User: The target is 6-carboxy-5,6,7,8-tetrahydropterin synthase from Clostridium.

Target sequence: MKEKYILKYFLNAKHYVFIDGKKSIIHPHNWQLELDVKVESDEMISFRVIDKKIDEILNKFDDKVLNDEKEFQGIDTTTENICRVLWKIINHSLNGTGYLLTSLKISENPSRTFVLER

Starting minibinder: MTEAERLLRLVDKYLREWGLAELLSIFQHGDKIYVYFRNTRGEIMSVRFKIKESGEAEPDAPPIVV

Predicted complex (target, then binder):
Amino acid sequence: MKEKYILKYFLNAKHYVFIDGKKSIIHPHNWQLELDVKVESDEMISFRVIDKKIDEILNKFDDKVLNDEKEFQGIDTTTENICRVLWKIINHSLNGTGYLLTSLKISENPSRTFVLER
Amino acid sequence: MTEAERLLRLVDKYLREWGLAELLSIFQHGDKIYVYFRNTRGEIMSVRFKIKESGEAEPDAPPIVV
């Protein structure tokens, strides 16, 4: 039997992307994030501490232009690539917490979600 | 009253002002409320509100056409 928690957060930030080799205007999004985490340890930290860890990551980027942040250096900040960058950061942040990130879902609107799964 | 109905009452006046036709989702995280809705022009809108210490909510930024 597999057990998991689904945690929801939001990334509010700005970005530009390349369309046909041309830089778009800078524009904002509220990206919805869903984290599937599974329990890997008998000693797991509270969700309040998990929320604090994830909020610290996302608050760093709040209202920033992602393309200017070092974590996105050299990266076309498509929704898919934002997900890939956040996967690495979030996965590292959860080390030692007793939770394992098994899925990260990101969407800029409810009709289309990009998903990374372990 | 559901949590979604409570949150909606806090922000309803702004959503109506912005042409709310259909609420898609509403969620509170911390002191922020995130709303996705379809406006009367068929566009999907995204907006963030801040909940003040008074308990009132106000938009944190203009709504975004998604």
């Amino acid at each position: 039997m597999k057990e998991k928690y689904i945690l929801k957060y939001f990334l509010n930030a700005k970005h530009y992307v390349f369309i046909d080799g041309k830089k778009s205007i800078i524009h904002p999004h509220n990206w919805q994030l869903e984290l599937d985490v599974k329990v890997e340890s008998d000693e797991m930290i509270s969700f309040r501490v998990i929320d604090k860890k994830i909020d610290e990551i996302l608050n760093k980027f709040d209202d920033k232009v992602l393309n200017d942040e070092k974590e996105f250096q050299g990266i076309d900040t498509t929704t898919e690539n934002i997900c890939r960058v956040l996967w690495k950061i979030i996965n590292h942040s959860l080390n030692g917490t007793g939770y394992l990130l098994t899925s990260l879902k990101i969407s800029e609107n409810p009709s289309r979600t990009f998903v990374l799964e372990r | 009253m559901t949590e979604a109905e409570r949150l909606l009452r806090l922000v309803d006046k702004y959503l109506r002002e912005w042409g709310l036709a259909e609420l898609l989702s509403i969620f509170q995280h911390g002191d922020k409320i995130y709303v996705y809705f379809r406006n009367t022009r068929g566009e999907i809108m995204s907006v963030r509100f801040k909940i003040k210490e008074s308990g009132e909510a106000e938009p944190d930024a203009p709504p975004i056409v998604v």

Advisor: All structures and outcomes here are computed predictions, not laboratory measurements.

User: What does Y36L do to the binder?

Advisor: Y36L is expected to hurt, so the starting design stays. On the binder's second strand, Y36 hydrogen-bonds to the backbone of target N30 and rests against P110. With leucine, the binder cannot be placed reliably, perhaps because it loses both the broad ring and the hydroxyl.

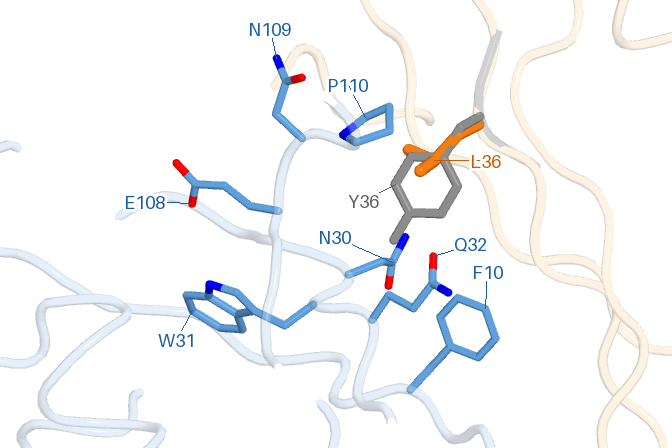
Y36L is shown with the old side chain gray, the new one orange and target residues, including N30 and P110, blue. The close-ups each come from a single predicted structure, whose polar contacts are dashed; the text follows the consensus of the predictions, so the two can differ.

User: What about H29F?

Advisor: H29F comes out behind in the prediction and is dropped. H29, on the first strand, touches target Y9 and hydrogen-bonds to D55. Phenylalanine keeps a ring but cannot make that bond, which may be why the binding geometry becomes uncertain.

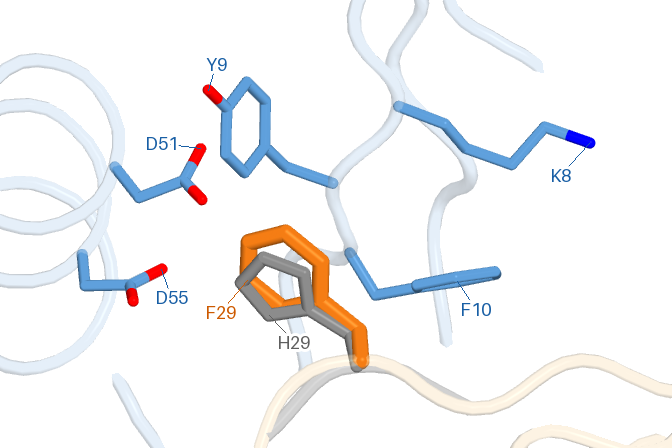
H29F is overlaid on the earlier design's pose, near target Y9 and D55.

User: And R48D?

Advisor: R48D is expected to hurt, so arginine stays. From the third strand, R48 lies against target N12 and forms a salt bridge with D62. Aspartate gives no dependable arrangement, plausibly because it is shorter and brings negative charge toward an acidic partner.

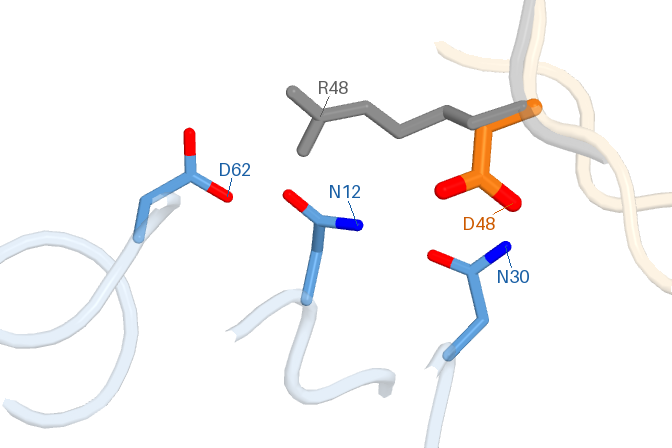
R48D is overlaid on the earlier design's pose, near target N12 and D62.

User: How does Y34F fare?

Advisor: Y34F comes out behind in the prediction and is set aside. Y34, on the second strand, packs against target F10 and N30, while the variant's placement is unclear. Only a hydroxyl is removed, and it has no modelled bond to the target, so the contacts don't explain this.

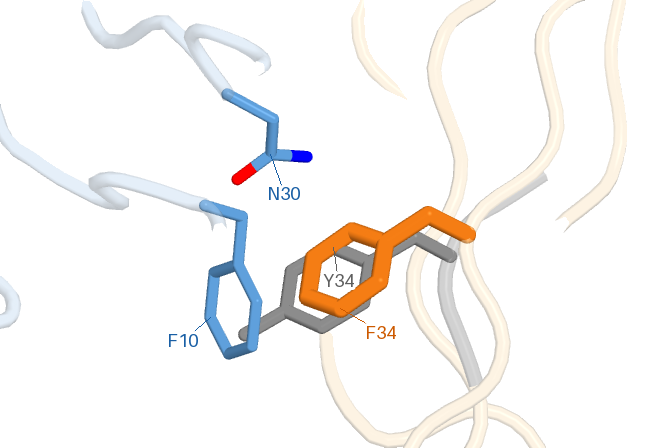
Y34F is shown beside target F10 and N30.

User: What about Y34S?

Advisor: Y34S comes out about level in the prediction, and Y34 stays. Serine still touches target F10, trading the N30 contact for a hydrogen bond to Q32. Binder S25 also bonds to target Q32, and binder F27 gains contact with target Y9 and Q32. These additions may offset the lost ring.

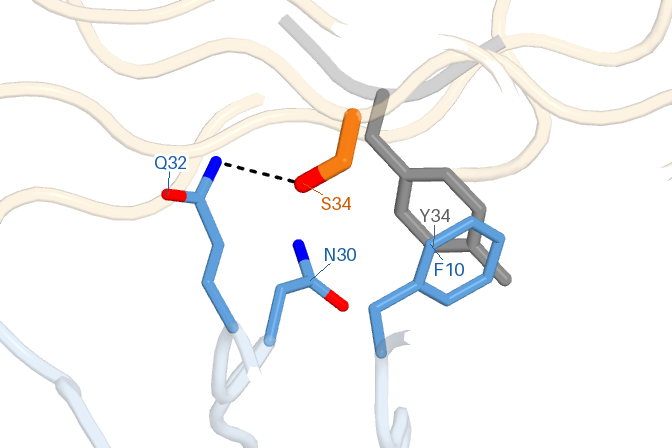
Y34S appears with target F10, N30 and Q32.

User: What happens with Y36W?

Advisor: Y36W is expected to help greatly, giving the best design so far. The bond to the target's N30 backbone goes, but tryptophan spreads across Q32, S107, E108, N109 and P110. Binder I44 also gains contact with target P110. The larger ring system seems to cover this patch more fully than tyrosine can.

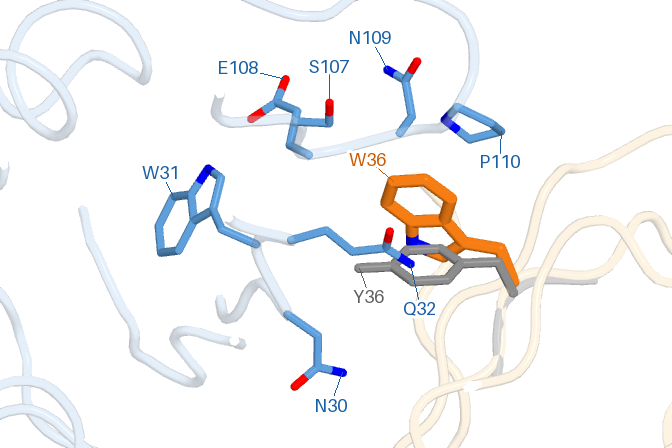
Y36W is shown among target N30, Q32 and S107 through P110.

User: On that design, what do Y14H, G30R and I44M do together?

Advisor: They come out behind in the prediction, and none is kept. Binder R30, in a loop, gains a salt bridge to target D55. On the third strand, M44 adds target N109 to the P110 contact, and binder L24 also meets P110. Helix position 14 has no steady target contact either way. These gains don't explain the setback, and no single edit can be blamed.

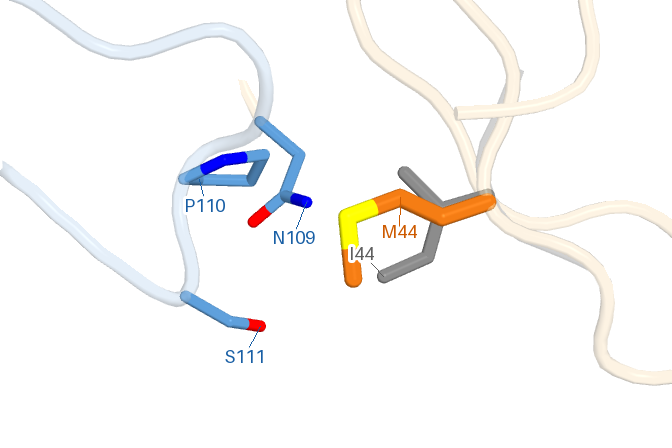
I44M is shown near target N109, P110 and S111.

User: How about R48A?

Advisor: R48A is expected to hurt badly and is discarded. The prediction no longer settles on a placement. A methyl group presumably cannot replace arginine's reach to target N12 or its charge pairing with D62.

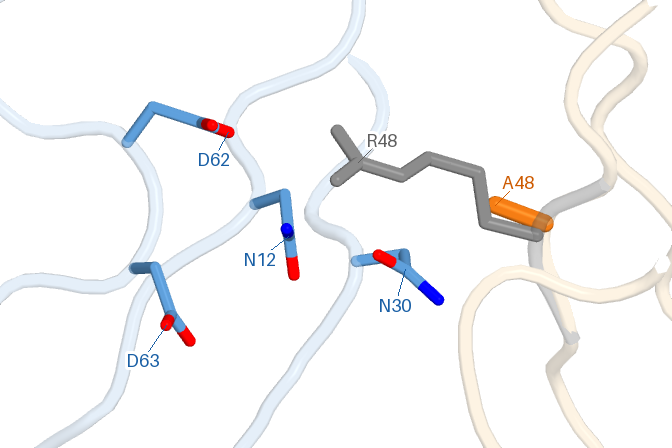
R48A appears with target N12, D62 and D63.

User: And V66R?

Advisor: V66R comes out far behind in the prediction, so valine stays. At the binder's tail, V66 sits against target N109, and arginine leaves the complex poorly defined. A long, charged chain may fit this spot badly, despite the target's nearby E108.

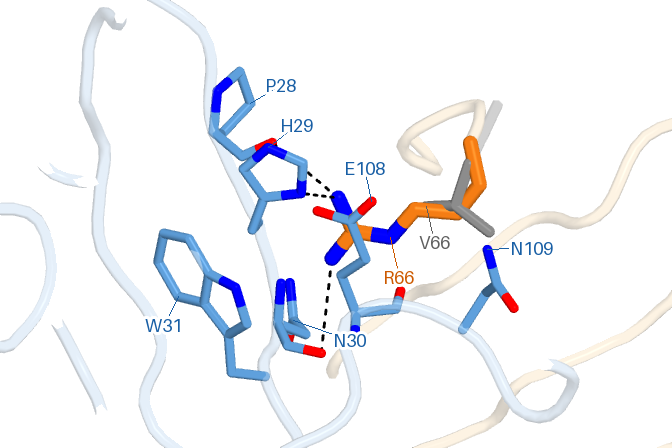
V66R is shown near target E108 and N109.

User: The next step is F27Q. What follows?

Advisor: F27Q is expected to help and joins W36 in the best design so far. On the first strand, F27 leans on target K8 and F10. Glutamine gives up K8 but keeps F10 and hydrogen-bonds to target Q32. An amide appears to suit this partly polar patch, offering a bond the ring cannot.

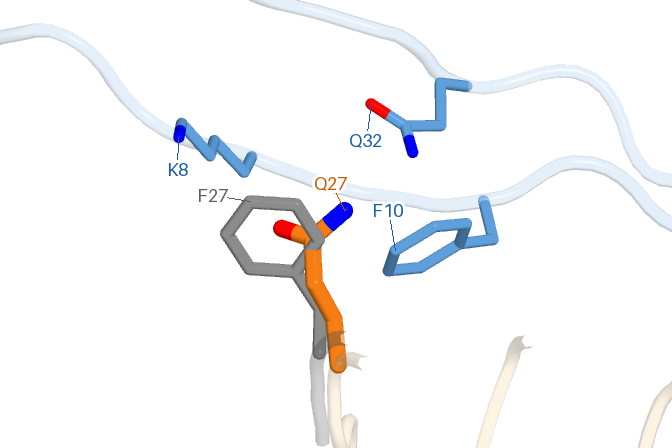
F27Q appears beside target K8, F10 and Q32.

User: What about Y34W, W36L and S46H together?

Advisor: The combination comes out far behind in the prediction and is dropped, with no trustworthy placement. Beforehand, binder Y34 touches target F10 and N30, binder W36 covers the patch around P110, and binder S46 hydrogen-bonds to target N30 from the third strand. Losing the ring at 36 is a plausible cause, given Y36L, but this step doesn't isolate it.

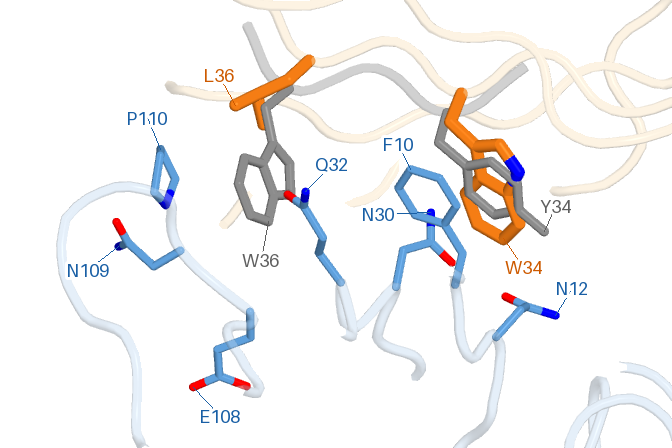
W36L and Y34W are shown with target F10, N30 and P110.

User: And L24V, Q27I and S46G?

Advisor: These are expected to hurt severely, and none carries forward. Where the binder sits becomes uncertain. Its first-strand L24 only grazes target P110, whereas its Q27 and S46 hydrogen-bond to target Q32 and N30. Removing those polar groups may matter, and glycine can destabilize a strand, but the effects cannot be separated.

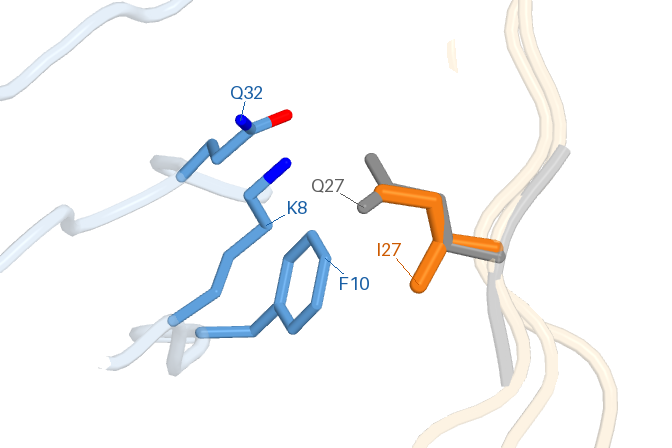
Q27I is shown near target K8, F10 and Q32.

User: How do Q27N, I44M and I64F fare?

Advisor: Together they come out ahead in the prediction and make the best design so far. The shorter N27 keeps target F10 and switches its hydrogen bond from Q32 to K8. M44 touches target N109 as well as P110, and F64, in the binder's tail, touches target H29 as well as P28. Binder L24 settles against target P110, while binder R48 loses a salt bridge to target D63. Fuller packing may outweigh that loss, though the credit belongs to the set.

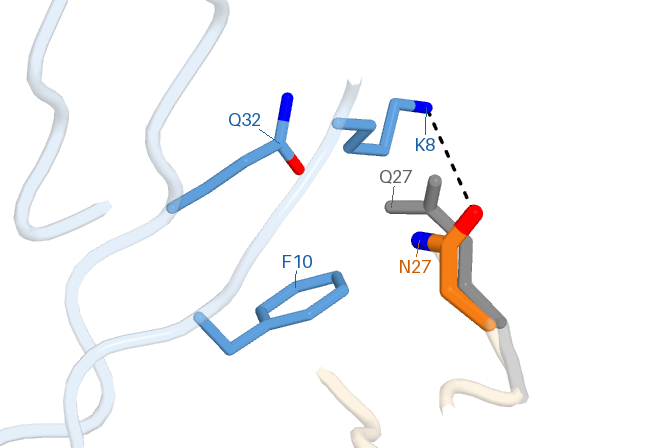
Q27N appears with target K8, F10 and Q32.

User: From there, what about E22Q, N27Q and Q28R?

Advisor: This set is expected to hurt and is not kept. Binder positions 22 and 28, on the first strand, make no lasting target contact before or after. Q27 keeps target F10 but bonds to Q32 instead of K8. Binder W36 trades target S107 and E108 for F10 and N30, and binder L24 leaves P110. That shift away from the target's loop may be the cost, whichever edit causes it.

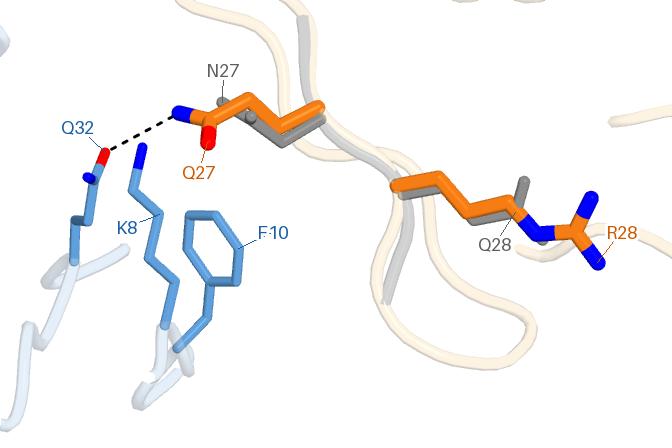
N27Q and Q28R are shown with target K8, F10 and Q32.

User: What does R48E do?

Advisor: R48E comes out far behind in the prediction, so arginine remains. Glutamate only brushes target N12 and N30, and the salt bridge to D62 disappears. Repulsion may contribute, but alanine's result suggests that losing arginine is costly in itself.

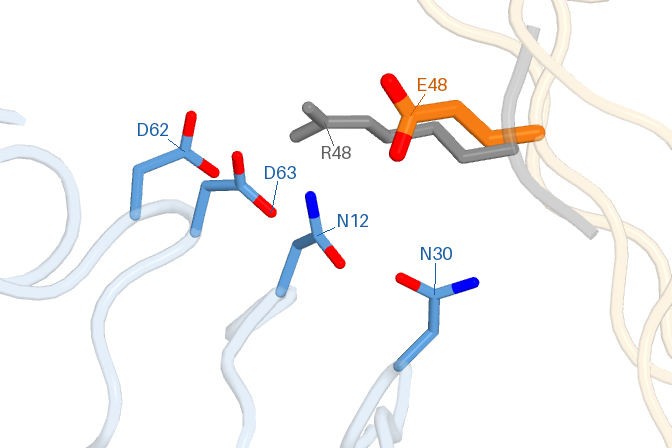
R48E appears near target N12, N30 and D62.

User: And W36Q?

Advisor: W36Q is expected to hurt, and tryptophan stays. Glutamine keeps target P110 and bonds to the E108 backbone, while binder F64 gains target N30. These apparently fail to make up for tryptophan's broad packing across target Q32 and S107 through N109.

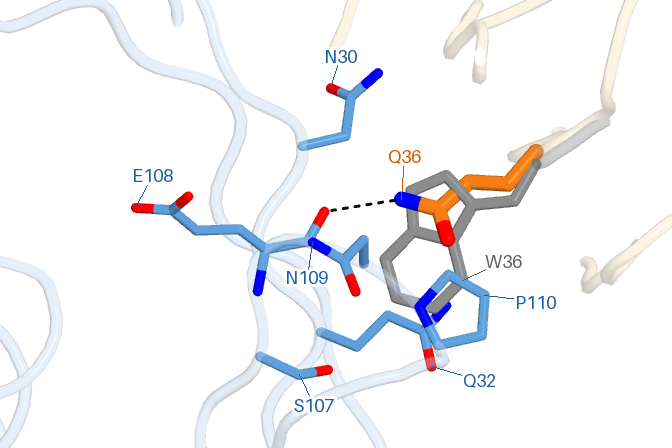
W36Q is shown among target Q32 and S107 through P110.

User: What about R48V?

Advisor: R48V comes out far behind in the prediction and is dropped. Valine loses target N12 and D62 and scarcely reaches N30. Binder S25 gains a hydrogen bond to target Q32, but binder N27 and S46 lose theirs to K8 and N30. Every replacement at 48 suggests a need for arginine's length, charge or both.

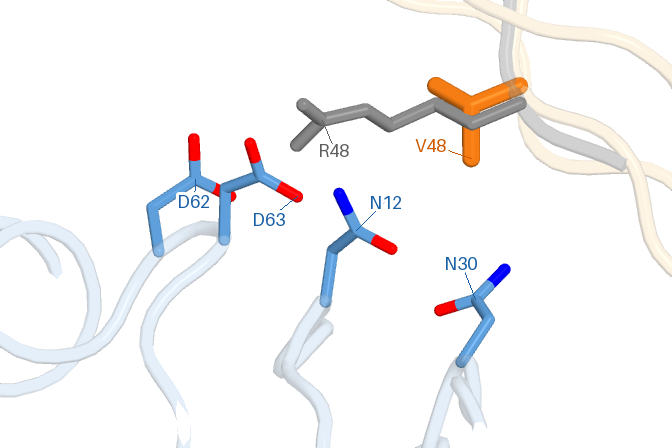
R48V appears with target N12, N30 and D62.

User: Which design is best overall?

Advisor: The one carrying F27N, Y36W, I44M and I64F relative to the start. It comes out far ahead of the starting design in the prediction, with a confidently modelled interface.

Final sequence: MTEAERLLRLVDKYLREWGLAELLSINQHGDKIYVWFRNTRGEMMSVRFKIKESGEAEPDAPPFVV

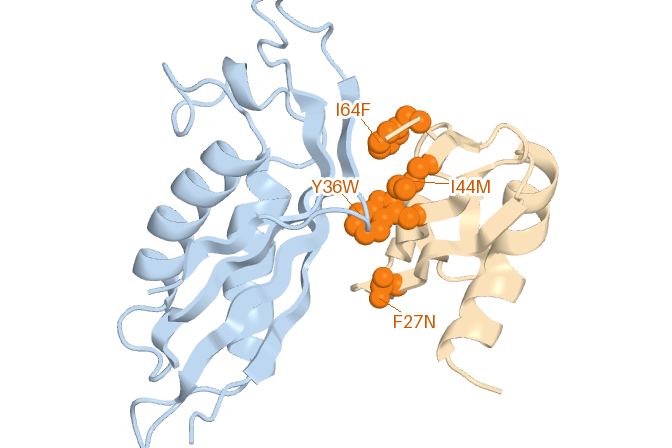
The whole complex shows the target in pale blue, the binder in pale orange and side chains that differ from the start as orange spheres.

User: What does this target want from a binder?

Advisor: The predictions favor a broad aromatic side chain at binder position 36, with tryptophan covering target Q32 and S107 through P110, and a long, positive arginine at 48 facing target D62. They also favor polar partners along the strands: an amide at 27 beside target F10, and histidine at 29 bonding to target D55. Binder S46 bonds to target N30, and M44 and F64 add nonpolar packing against target loops, though none of these three is tested alone. Position 34 accepts tyrosine or serine, while compact valine suits 66.

The predictions disfavor acidic or small residues at 48, leucine or glutamine at 36, phenylalanine at 29 or 34, and arginine at 66.